The binder covers a strand-rich face of its target, an Hsp20 family protein from Candidatus Lokiarchaeota archaeon. Aromatic residues, cysteines and small polar residues lie close together there, with acidic side chains among them. One binder strand runs along this face, and a helix packs beside it. Everything reported below is a prediction: the structures were computed, and so were the changes in binding, with nothing measured.

The target chain reads: MTESIKSEEKPSVEKVEENKPRKRVFTPEFCSYTNEEGNGYLMEIELPGVDKDDILLKMNDENIFITGETDVIRYIGSYALCCPIEPKEARAIYKNGLLKIQAPFKEIELNTIDINVE

The starting binder, the first template, reads: PPKGWEIIVDKVIIKYDPETGSREIIIYLRVRFRGLLIRVIIIIRIDKNGNYHYQKEFRFKDPKALKVARDVRDYFRDLIKSGDISQYIYNQ

Co-folded model of the target and the binder:
């Protein structure tokens, strides 16, 4: 229901639905940690009170976008990662208000050449 | 800071992006505790509307450090809330 704006004309008939207060917007803290294998991130975002089905999580190689909401709070976050990850290998689990995301670092191809020492 | 922690601030970067109107404070530090070393990056971004965004990264070689890293997260979270994080921005 994103059509809050517009018909080009306002109807003279009062809407049946009451005005709802706008939800408070909160940007949750994002924390990343070296995973146990040392080859990726464990990432954590606290989203207390959010129903799992209301979480939208999007990732690319270097960025994470999250939204979620409760009856009273809308969570919105956008975070840049220092090390690129492989988003196709990411796994996310939400439990007890905590979103945990694990993703491996993107593999780097090492192209080397011999350097002549004078 | 909690007993036994050694906190070393390596660098603080304060930058302003005139295109977006945002400010960013980036604190690079290390915490040593009982032979564990945790490298920490704390990012505080203030957007054009004055809203604060917080991000932290914790890097370490020993997986036993994960538990300590979460304690470090909580300590700095509390300092940010109290405003006492400024001691790590301006006194280093």
């Amino acid at each position: 229901m994103t059509e809050s704006i517009k018909s080009e004309e306002k109807p003279s008939v009062e809407k049946v639905e009451e005005n709802k207060p706008r939800k408070r917007v909160f940007t949750p803290e994002f924390c990343s940690y070296t995973n146990e294998e040392g080859n990726g991130y464990l990432m954590e975002i606290e989203l207390p009170g959010v129903d799992k089905d209301d979480i939208l999580l999007k990732m690319n190689d270097e960025n994470i976008f999250i939204t979620g909401e409760t009856d009273v709070i809308r969570y919105i976050g956008s975070y840049a990662l220092c090390c690129p990850i492989e988003p196709k290998e990411a796994r996310a689990i939400y439990k007890n208000g905590l979103l945990k995301i694990q993703a491996p670092f993107k593999e780097i191809e090492l192209n080397t050449i011999d350097i002549n020492v004078e | 800071p909690p007993k036994g922690w050694e906190i070393i601030v390596d660098k603080v970067i304060i930058k302003y992006d005139p295109e977006t109107g945002s400010r960013e404070i980036i604190i690079y530090l290390r915490v040593r505790f009982r032979g564990l070393l945790i490298r920490v990056i704390i990012i505080i971004r203030i957007d054009k509307n004055g809203n604060y965004h917080y991000q932290k990264e914790f890097r370490f070689k020993d997986p036993k450090a994960l538990k300590v890293a979460r304690d470090v997260r909580d300590y700095f979270r509390d300092l940010i809330k109290s405003g006492d994080i400024s001691q790590y921005i301006y006194n280093q």

In the starting model, strand 4 of the binder, followed by a short loop, lay along target residues Thr27 to Thr34. Backbone hydrogen bonds from binder Tyr54, Lys56 and Phe58 paired it with target Phe30, Ser32 and Thr34. Binder Phe58 and Phe60 packed on target Tyr33. From helix 1, binder Arg70 and Arg73 formed salt bridges with target Glu44, and binder Arg77 did so with target Glu29 and Glu46.

The first variant carried two swaps, K56M in strand 4 and F60S in the loop after it. Put simply, the pair was predicted to make this binder stick to the target less tightly, by a plain margin. In the template, Lys56 formed a salt bridge with target Glu29, while Phe60 packed on Tyr33 and Thr34. Met56 kept its backbone bonds to Phe30 and Ser32 and packed on Cys31, but the salt bridge was gone, and Ser60 made only slight contact with Thr34. Lost charge pairing and lost aromatic surface may both have contributed; the pair cannot be separated. The template stayed as it was.

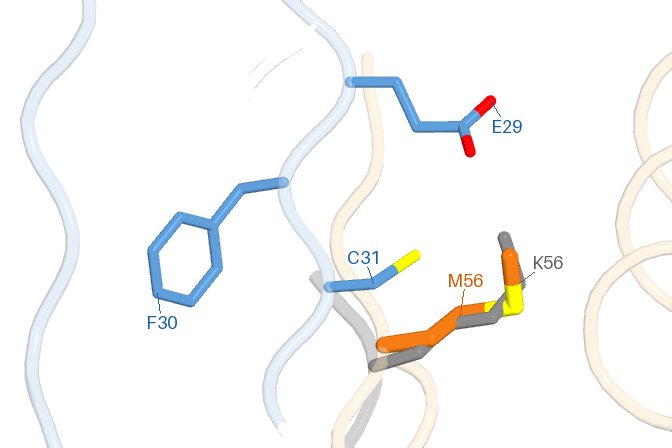
In this close-up of K56M, the old side chain is gray, the new one orange, and target residues Glu29, Phe30 and Cys31 are blue. Each close-up shows one of several predicted models, with close polar atoms joined by dashes; a bond that most other predictions lack is treated as absent in the text.

Next came Q55Y alone, also in strand 4. For the Q55Y variant, predicted binding to the target probably deteriorated, and by a large margin. The template's Gln55 packed on target Phe30, and its side chain hydrogen-bonded to the backbone of Ala80. The model of the variant was too uncertain to show what Tyr55 did instead. Tyrosine is bulkier than glutamine, so fit may have been the difficulty, but the contacts cannot confirm it. The starting design remained the template.

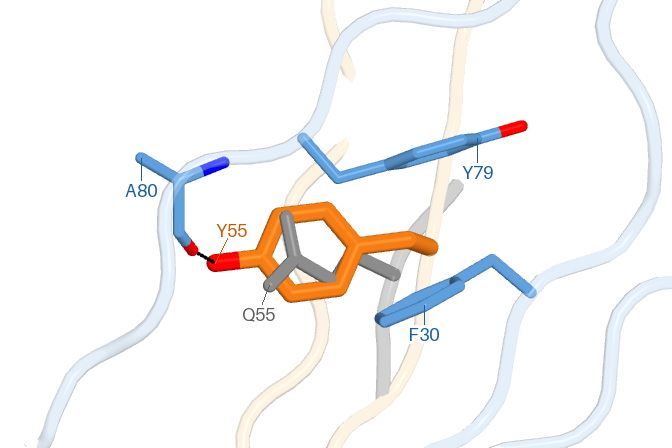
Close-up of Q55Y, with target residues Phe30, Tyr79 and Ala80.

The swap R59F changed a strand 4 residue near the strand's end. In the R59F variant, predicted recognition of the target was improved over the template, by a plain margin. Arg59 had only brushed target Thr34, whereas Phe59 packed on Tyr41, Cys82 and Cys83. Around it, binder Ile41 came to pack on Cys82, and the side chain of Glu57 gained a hydrogen bond to the Cys82 backbone. A few helix-side contacts, from Pro63 to Glu36 and Leu66 to Leu42, disappeared. The likely gain was nonpolar surface where a charged side chain had found little to do. R59F was carried forward, and this variant became the template.

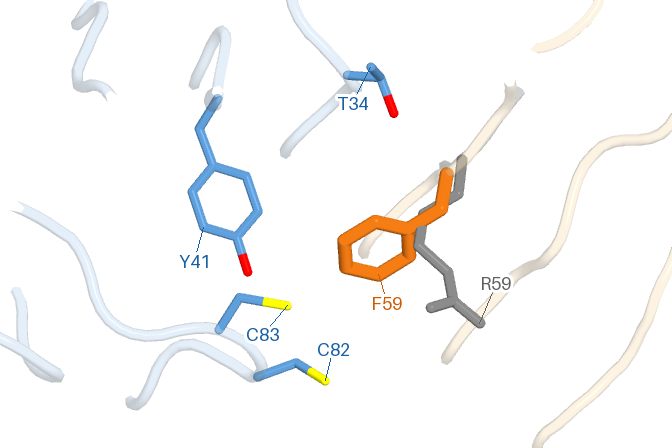
Close-up of R59F, with target residues Thr34, Tyr41, Cys82 and Cys83.

F58N then altered the neighboring strand 4 position. Put simply, F58N was predicted to make this binder stick to the target far less tightly. In the template, Phe58 packed on target Tyr33 while its backbone paired with Ser32 and Thr34. No trustworthy arrangement emerged for Asn58, so its new contacts are unknown. A plausible reason is that the small, polar asparagine could not replace the aromatic surface against Tyr33. The template, with Phe59, was kept.

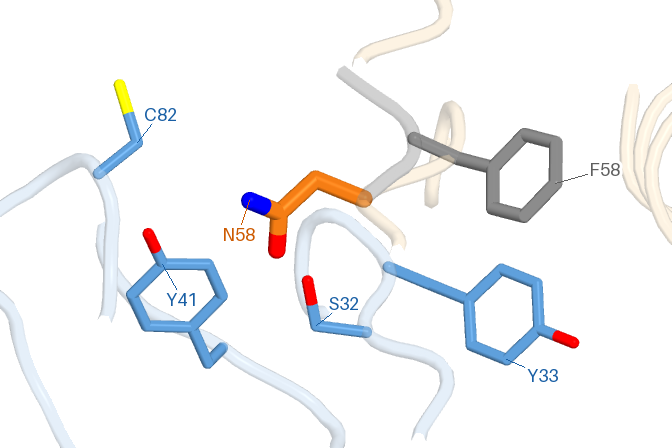
Close-up of F58N laid onto the earlier design's pose, with target residues Ser32, Tyr33, Tyr41 and Cys82.

Another variant joined F60S in the loop to K81R in helix 1. For this variant, predicted binding to the target probably deteriorated, again by a large margin. Phe60 had packed on target Tyr33 and Thr34, and its backbone had bonded to Thr34; Lys81 had no steady contact with the target. The predicted placement was unreliable, so neither new residue could be assigned a role. Losing the aromatic ring at 60 may have mattered, but two swaps were made together. Neither was carried forward.

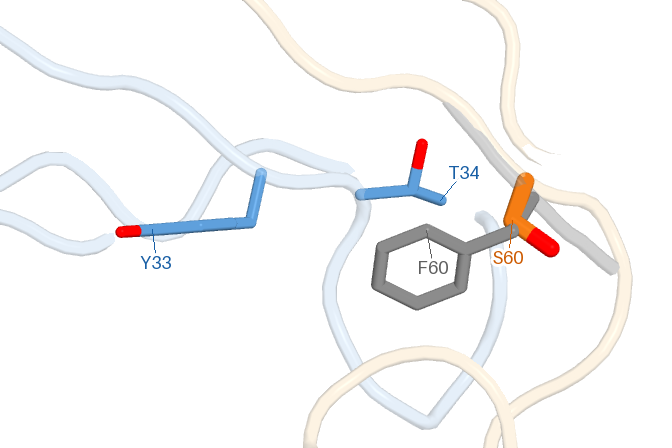
Close-up of F60S from the variant that also carried K81R, with target residues Tyr33 and Thr34.

F60S was also tried on its own against the same template. In the F60S variant, predicted recognition of the target was far poorer than in the template. This time the model was readable: Ser60 kept the backbone hydrogen bond to target Thr34 but lost the packing on Tyr33 and Thr34. Binder Lys56 gained packing on Cys31, Glu57 a hydrogen bond to Ser32, and Pro63 packing on Glu36, yet these did not make up the difference. The inference is that this site needed the phenyl ring as well as the backbone bond. Phe60 stayed.

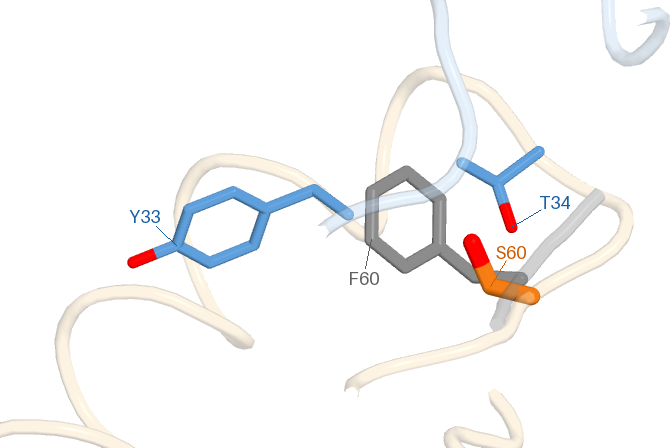
Close-up of F60S as a single swap, with target residues Tyr33 and Thr34.

Four swaps followed together: I41V in strand 3, E57N and F59Y in strand 4, and R77K in helix 1. Put simply, the set was predicted to make this binder stick to the target far less tightly. Val41 lost Ile41's packing on target Cys82. Asn57 bonded to Ser32 but gave up Glu57's hydrogen bonds to Tyr41 and the Cys82 backbone. Tyr59 packed on Thr34, Glu36 and Cys82, no longer on Tyr41 or Cys83. Lys77 held salt bridges with Glu29 and Glu46, where Arg77 had reached only Glu29. Weaker packing around Cys82 may have contributed, though no single swap can be blamed. The template was unchanged.

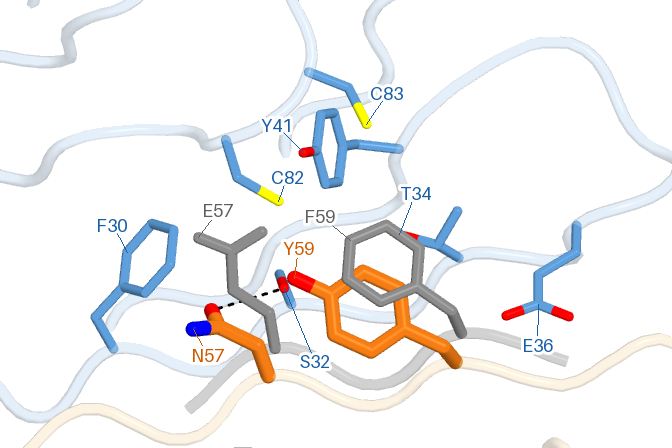
Close-up of F59Y and E57N, with target residues Phe30, Ser32, Thr34, Glu36, Tyr41, Cys82 and Cys83.

The next variant paired E57R in strand 4 with L66F in helix 1. For this variant, predicted binding to the target probably deteriorated by a large margin. Glu57 had hydrogen-bonded to target Tyr41 and the Cys82 backbone; Arg57 instead packed on Phe30 and bonded to the backbone of Ala80. Binder Gln55 lost its own bond there. Phe66 kept Leu66's packing on Tyr33 and added Glu36 and Leu42. Since the helix gained contacts, the reversed charge at 57 is the likelier problem, but the pair does not prove it. Both swaps were dropped.

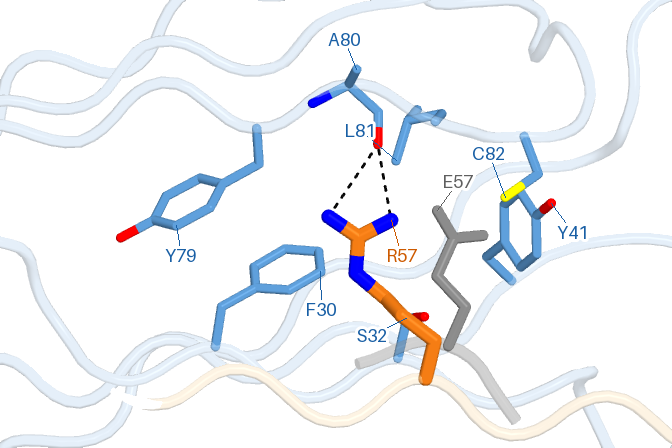
Close-up of E57R, with target residues Phe30, Ser32, Tyr41, Tyr79, Ala80, Leu81 and Cys82.

K11D in strand 1, L37I in strand 3, F59R in strand 4 and R73K in helix 1 were then combined. In this variant, predicted recognition of the target was far poorer than in the template. Lys11 and Leu37 had no steady target contact. Phe59 had packed on Tyr41, Cys82 and Cys83, and Arg73 had packed on Cys31, bonded to Tyr33 and paired with Glu44. The variant's pose was too doubtful to read. Restoring arginine at 59 removed a nonpolar side chain from a largely nonpolar spot, a possible cause among four changes. Phe59 remained in the template.

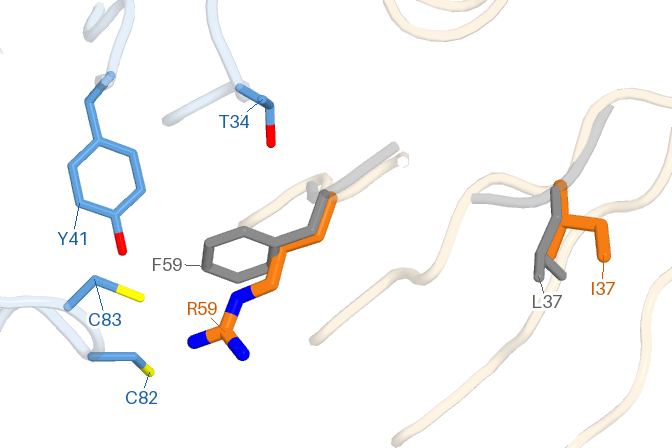
Close-up of F59R and L37I, with target residues Thr34, Tyr41, Cys82 and Cys83.

Another set held Y54N and F59H in strand 4, with A69W and R77N in helix 1. Put simply, these swaps together were predicted to make this binder stick to the target far less tightly. Tyr54 had made only slight contacts, around target Glu29 and Phe30. Phe59 had packed on Tyr41 and the two cysteines, Ala69 on Tyr33, and Arg77 had paired with Glu29. With no dependable pose, the replacements' contacts are unknown. The large tryptophan may have crowded the space alanine occupied, but the other swaps could equally matter. None was kept.

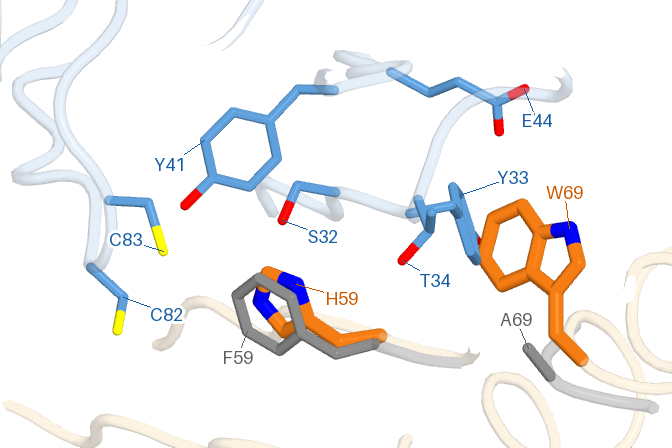
Close-up of F59H and A69W laid onto the earlier design's pose, with target residues Ser32, Tyr33, Thr34, Tyr41, Glu44, Cys82 and Cys83.

Q55N and F58V came next, both in strand 4. For this variant, predicted binding to the target probably deteriorated, by a large margin. Gln55 had packed on target Phe30 and Tyr79 and bonded to the Ala80 backbone, while Phe58 had packed on Tyr33. The model could not place the new residues reliably. Both replacements are smaller than the originals, so lost contact surface is a reasonable suspicion, with no way to divide the blame. The template stood.

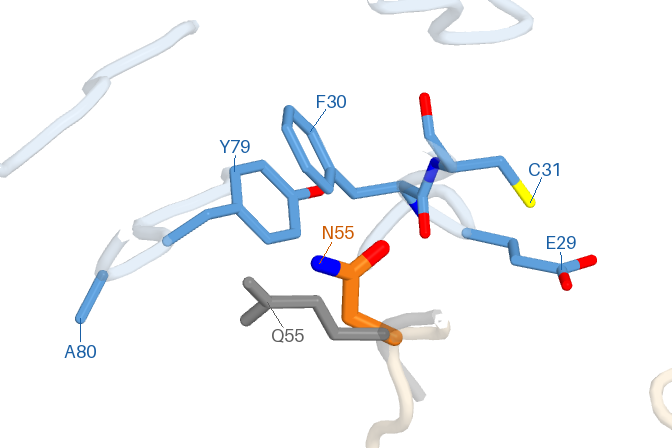
Close-up of Q55N laid onto the earlier design's pose, with target residues Glu29, Phe30, Cys31, Tyr79 and Ala80.

Q55Y returned, now alongside Phe59 and joined by K64R in helix 1. In this variant, predicted recognition of the target was improved over the template, by a plain margin. Tyr55 packed on target Phe30 and Tyr79 and bonded to the Ala80 backbone, as Gln55 had. Residue 64 had no steady target contact before or after. Elsewhere, the side chain of binder Arg45 gained a hydrogen bond to the Ser78 backbone, and Glu57 gained one to Ser32, while His53 lost its bond to Thr27. Tyrosine's aromatic ring may suit the space beside Phe30 and Tyr79, but only in some settings, since Q55Y alone had failed in the starting design. Both swaps were carried forward, giving a new template.

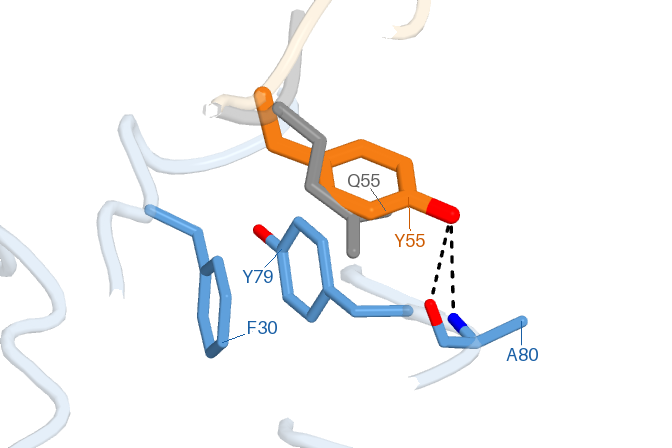
Close-up of Q55Y from the variant that also carried K64R, with target residues Phe30, Tyr79 and Ala80.

H53D at the start of strand 4 was then paired with F60S. Put simply, the pair was predicted to make this binder stick to the target far less tightly. His53 had packed on target Thr27, and Phe60 had packed on Tyr33 and Thr34. The new pose was not reliable enough to interpret. Loss of the ring at 60 fits the earlier single swap, although H53D may also have contributed. The template kept His53 and Phe60.

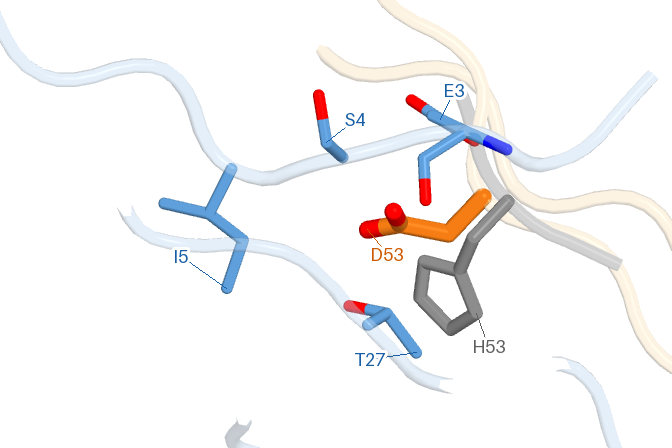
Close-up of H53D laid onto the earlier design's pose, with target residues Glu3, Ser4, Ile5 and Thr27.

K56R, E57H and F58W in strand 4 were combined with A69G in helix 1. For this variant, predicted binding to the target probably deteriorated, once more by a large margin. Lys56 had paired with target Glu29, Glu57 had bonded to Ser32, Tyr41 and the Cys82 backbone, Phe58 had packed on Cys31 and Tyr33, and Ala69 had packed on Tyr33. None of the replacements could be placed with confidence. Losing glutamate's negative charge at 57 may have hurt, but four simultaneous swaps leave the cause open. All were set aside.

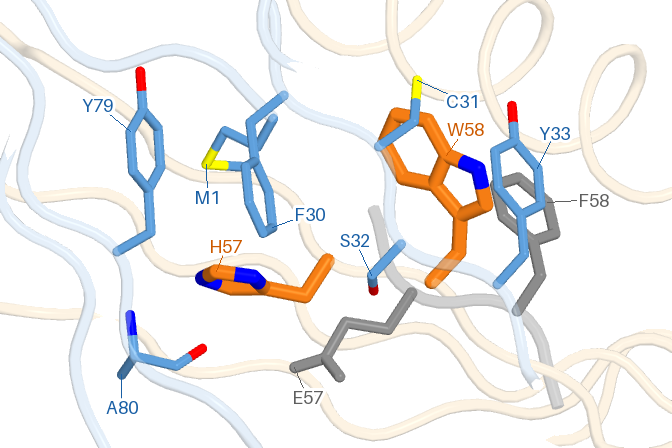
Close-up of E57H and F58W, with target residues Met1, Phe30, Cys31, Ser32, Tyr33, Tyr79 and Ala80.

A subtler pair followed: I46V in strand 3 and F58Y in strand 4. In this variant, predicted recognition of the target was far poorer than in the template. Tyr58 kept the packing on target Cys31 and Tyr33 and the backbone bonds to Ser32 and Thr34. Residue 46 touched nothing steadily in either version. Nearby, Glu57 lost its hydrogen bond to Ser32 and its packing on Tyr41. Tyrosine's added polarity may have disturbed that neighborhood, but the contacts do not explain so large a drop. Phe58 was retained.

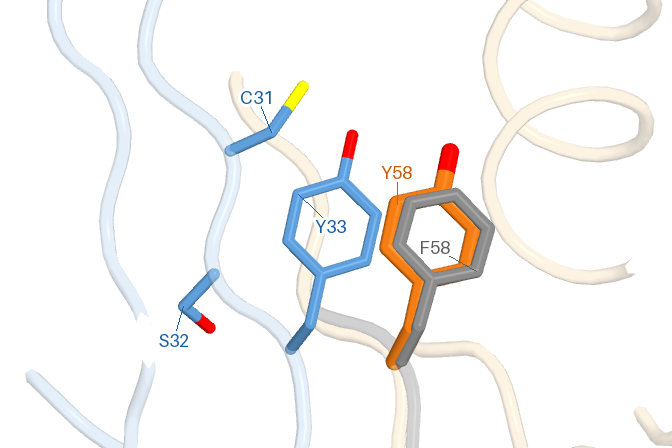
Close-up of F58Y, with target residues Cys31, Ser32 and Tyr33.

H53D was next tested alone. Put simply, H53D was predicted to make this binder stick to the target far less tightly. Asp53 still packed on target Thr27, as His53 had. Binder Tyr54 even gained packing and a hydrogen bond to Glu29, and Pro63 packed on Glu36. Against that, Arg45 lost its bond to the Ser78 backbone, which may be part of the cost, though the contacts leave most of it unexplained. His53 stayed in the template.

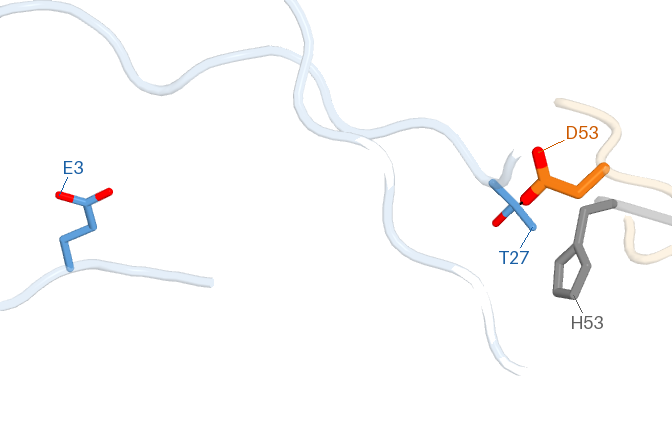
Close-up of H53D as a single swap, with target residues Glu3 and Thr27.

The same H53D then appeared with K56M in strand 4, I26T in strand 2 and R34K in a loop. For this variant, predicted binding to the target probably improved, by a plain margin. Asp53 packed on target Thr27 and also hydrogen-bonded to it. Met56 kept the backbone bonds to Phe30 and Ser32 but lost Lys56's salt bridge with Glu29 and its packing on Cys31. Tyr54 gained a hydrogen bond to Glu29, and the whole pose shifted. Residues 26 and 34 had no steady target contact. The new polar bonds may have offset the lost salt bridge, but the gain belongs to the four swaps together. All four were carried forward.

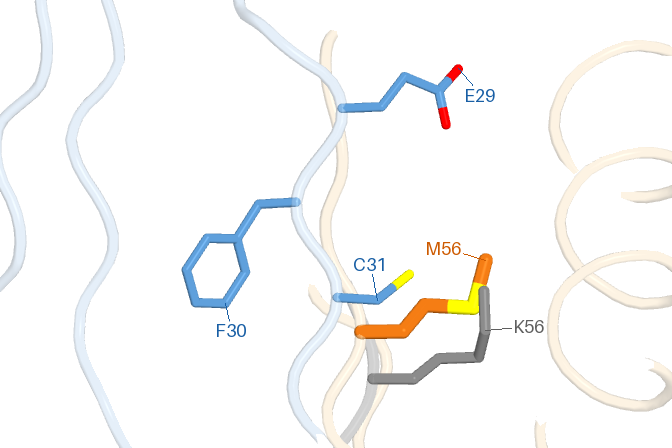
Close-up of K56M from the variant with four swaps, with target residues Glu29, Phe30 and Cys31.

This variant was the overall best, with predicted binding far better than the starting design's. It combines R59F, Q55Y, K64R, I26T, R34K, H53D and K56M, and reads: PPKGWEIIVDKVIIKYDPETGSREITIYLRVRFKGLLIRVIIIIRIDKNGNYDYYMEFFFKDPRALKVARDVRDYFRDLIKSGDISQYIYNQ

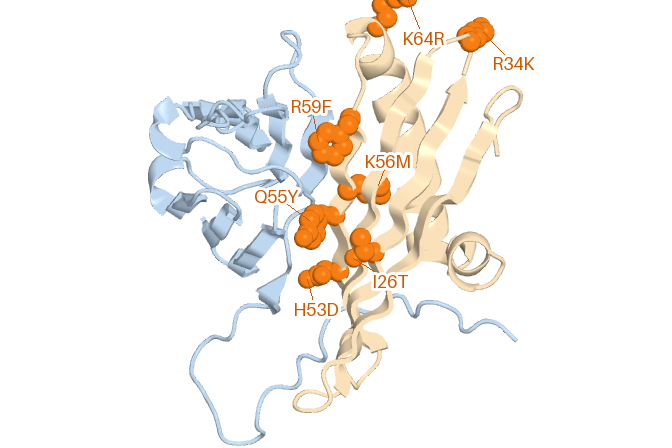
The whole final complex, with the target pale blue, the binder pale orange, and the side chains that differ from the start shown as orange spheres.

What the predictions favor, above all, is an aromatic, nonpolar run at binder positions 58 to 60. Phe58 meets target Cys31 and Tyr33, Phe59 meets Tyr41, Cys82 and Cys83, and Phe60 meets Tyr33 and Thr34. The evidence is clearest where one swap was made alone: phenylalanine helped at 59, asparagine failed at 58, and serine failed at 60 even with its backbone bond intact. Tyrosine at 58 or 59 also lost, but always in company.

At 57, the predictions favor glutamate, which can bond to Ser32, Tyr41 and the Cys82 backbone; asparagine, arginine and histidine all appeared in losing combinations, so the case is suggestive. At 55, tyrosine is favored beside Phe59, with the caution that it failed in the starting design and succeeded only alongside K64R. Positions 53 and 56 depend on their surroundings: aspartate failed alone at 53, and methionine lost at 56 beside F60S, yet both belong to the best design.

On the helix, small Ala69 fits against Tyr33, while Arg70 and Arg77 supply positive charge for target Glu44, Glu29 and Glu46. Changes at 69 and 77 were never tested alone, and 70 was never changed, so these roles rest mainly on the modelled contacts. The predictions advise against small or polar replacements in the phenylalanine run, and against judging a swap by contact gains alone. Whether any of these designs truly binds remains unknown.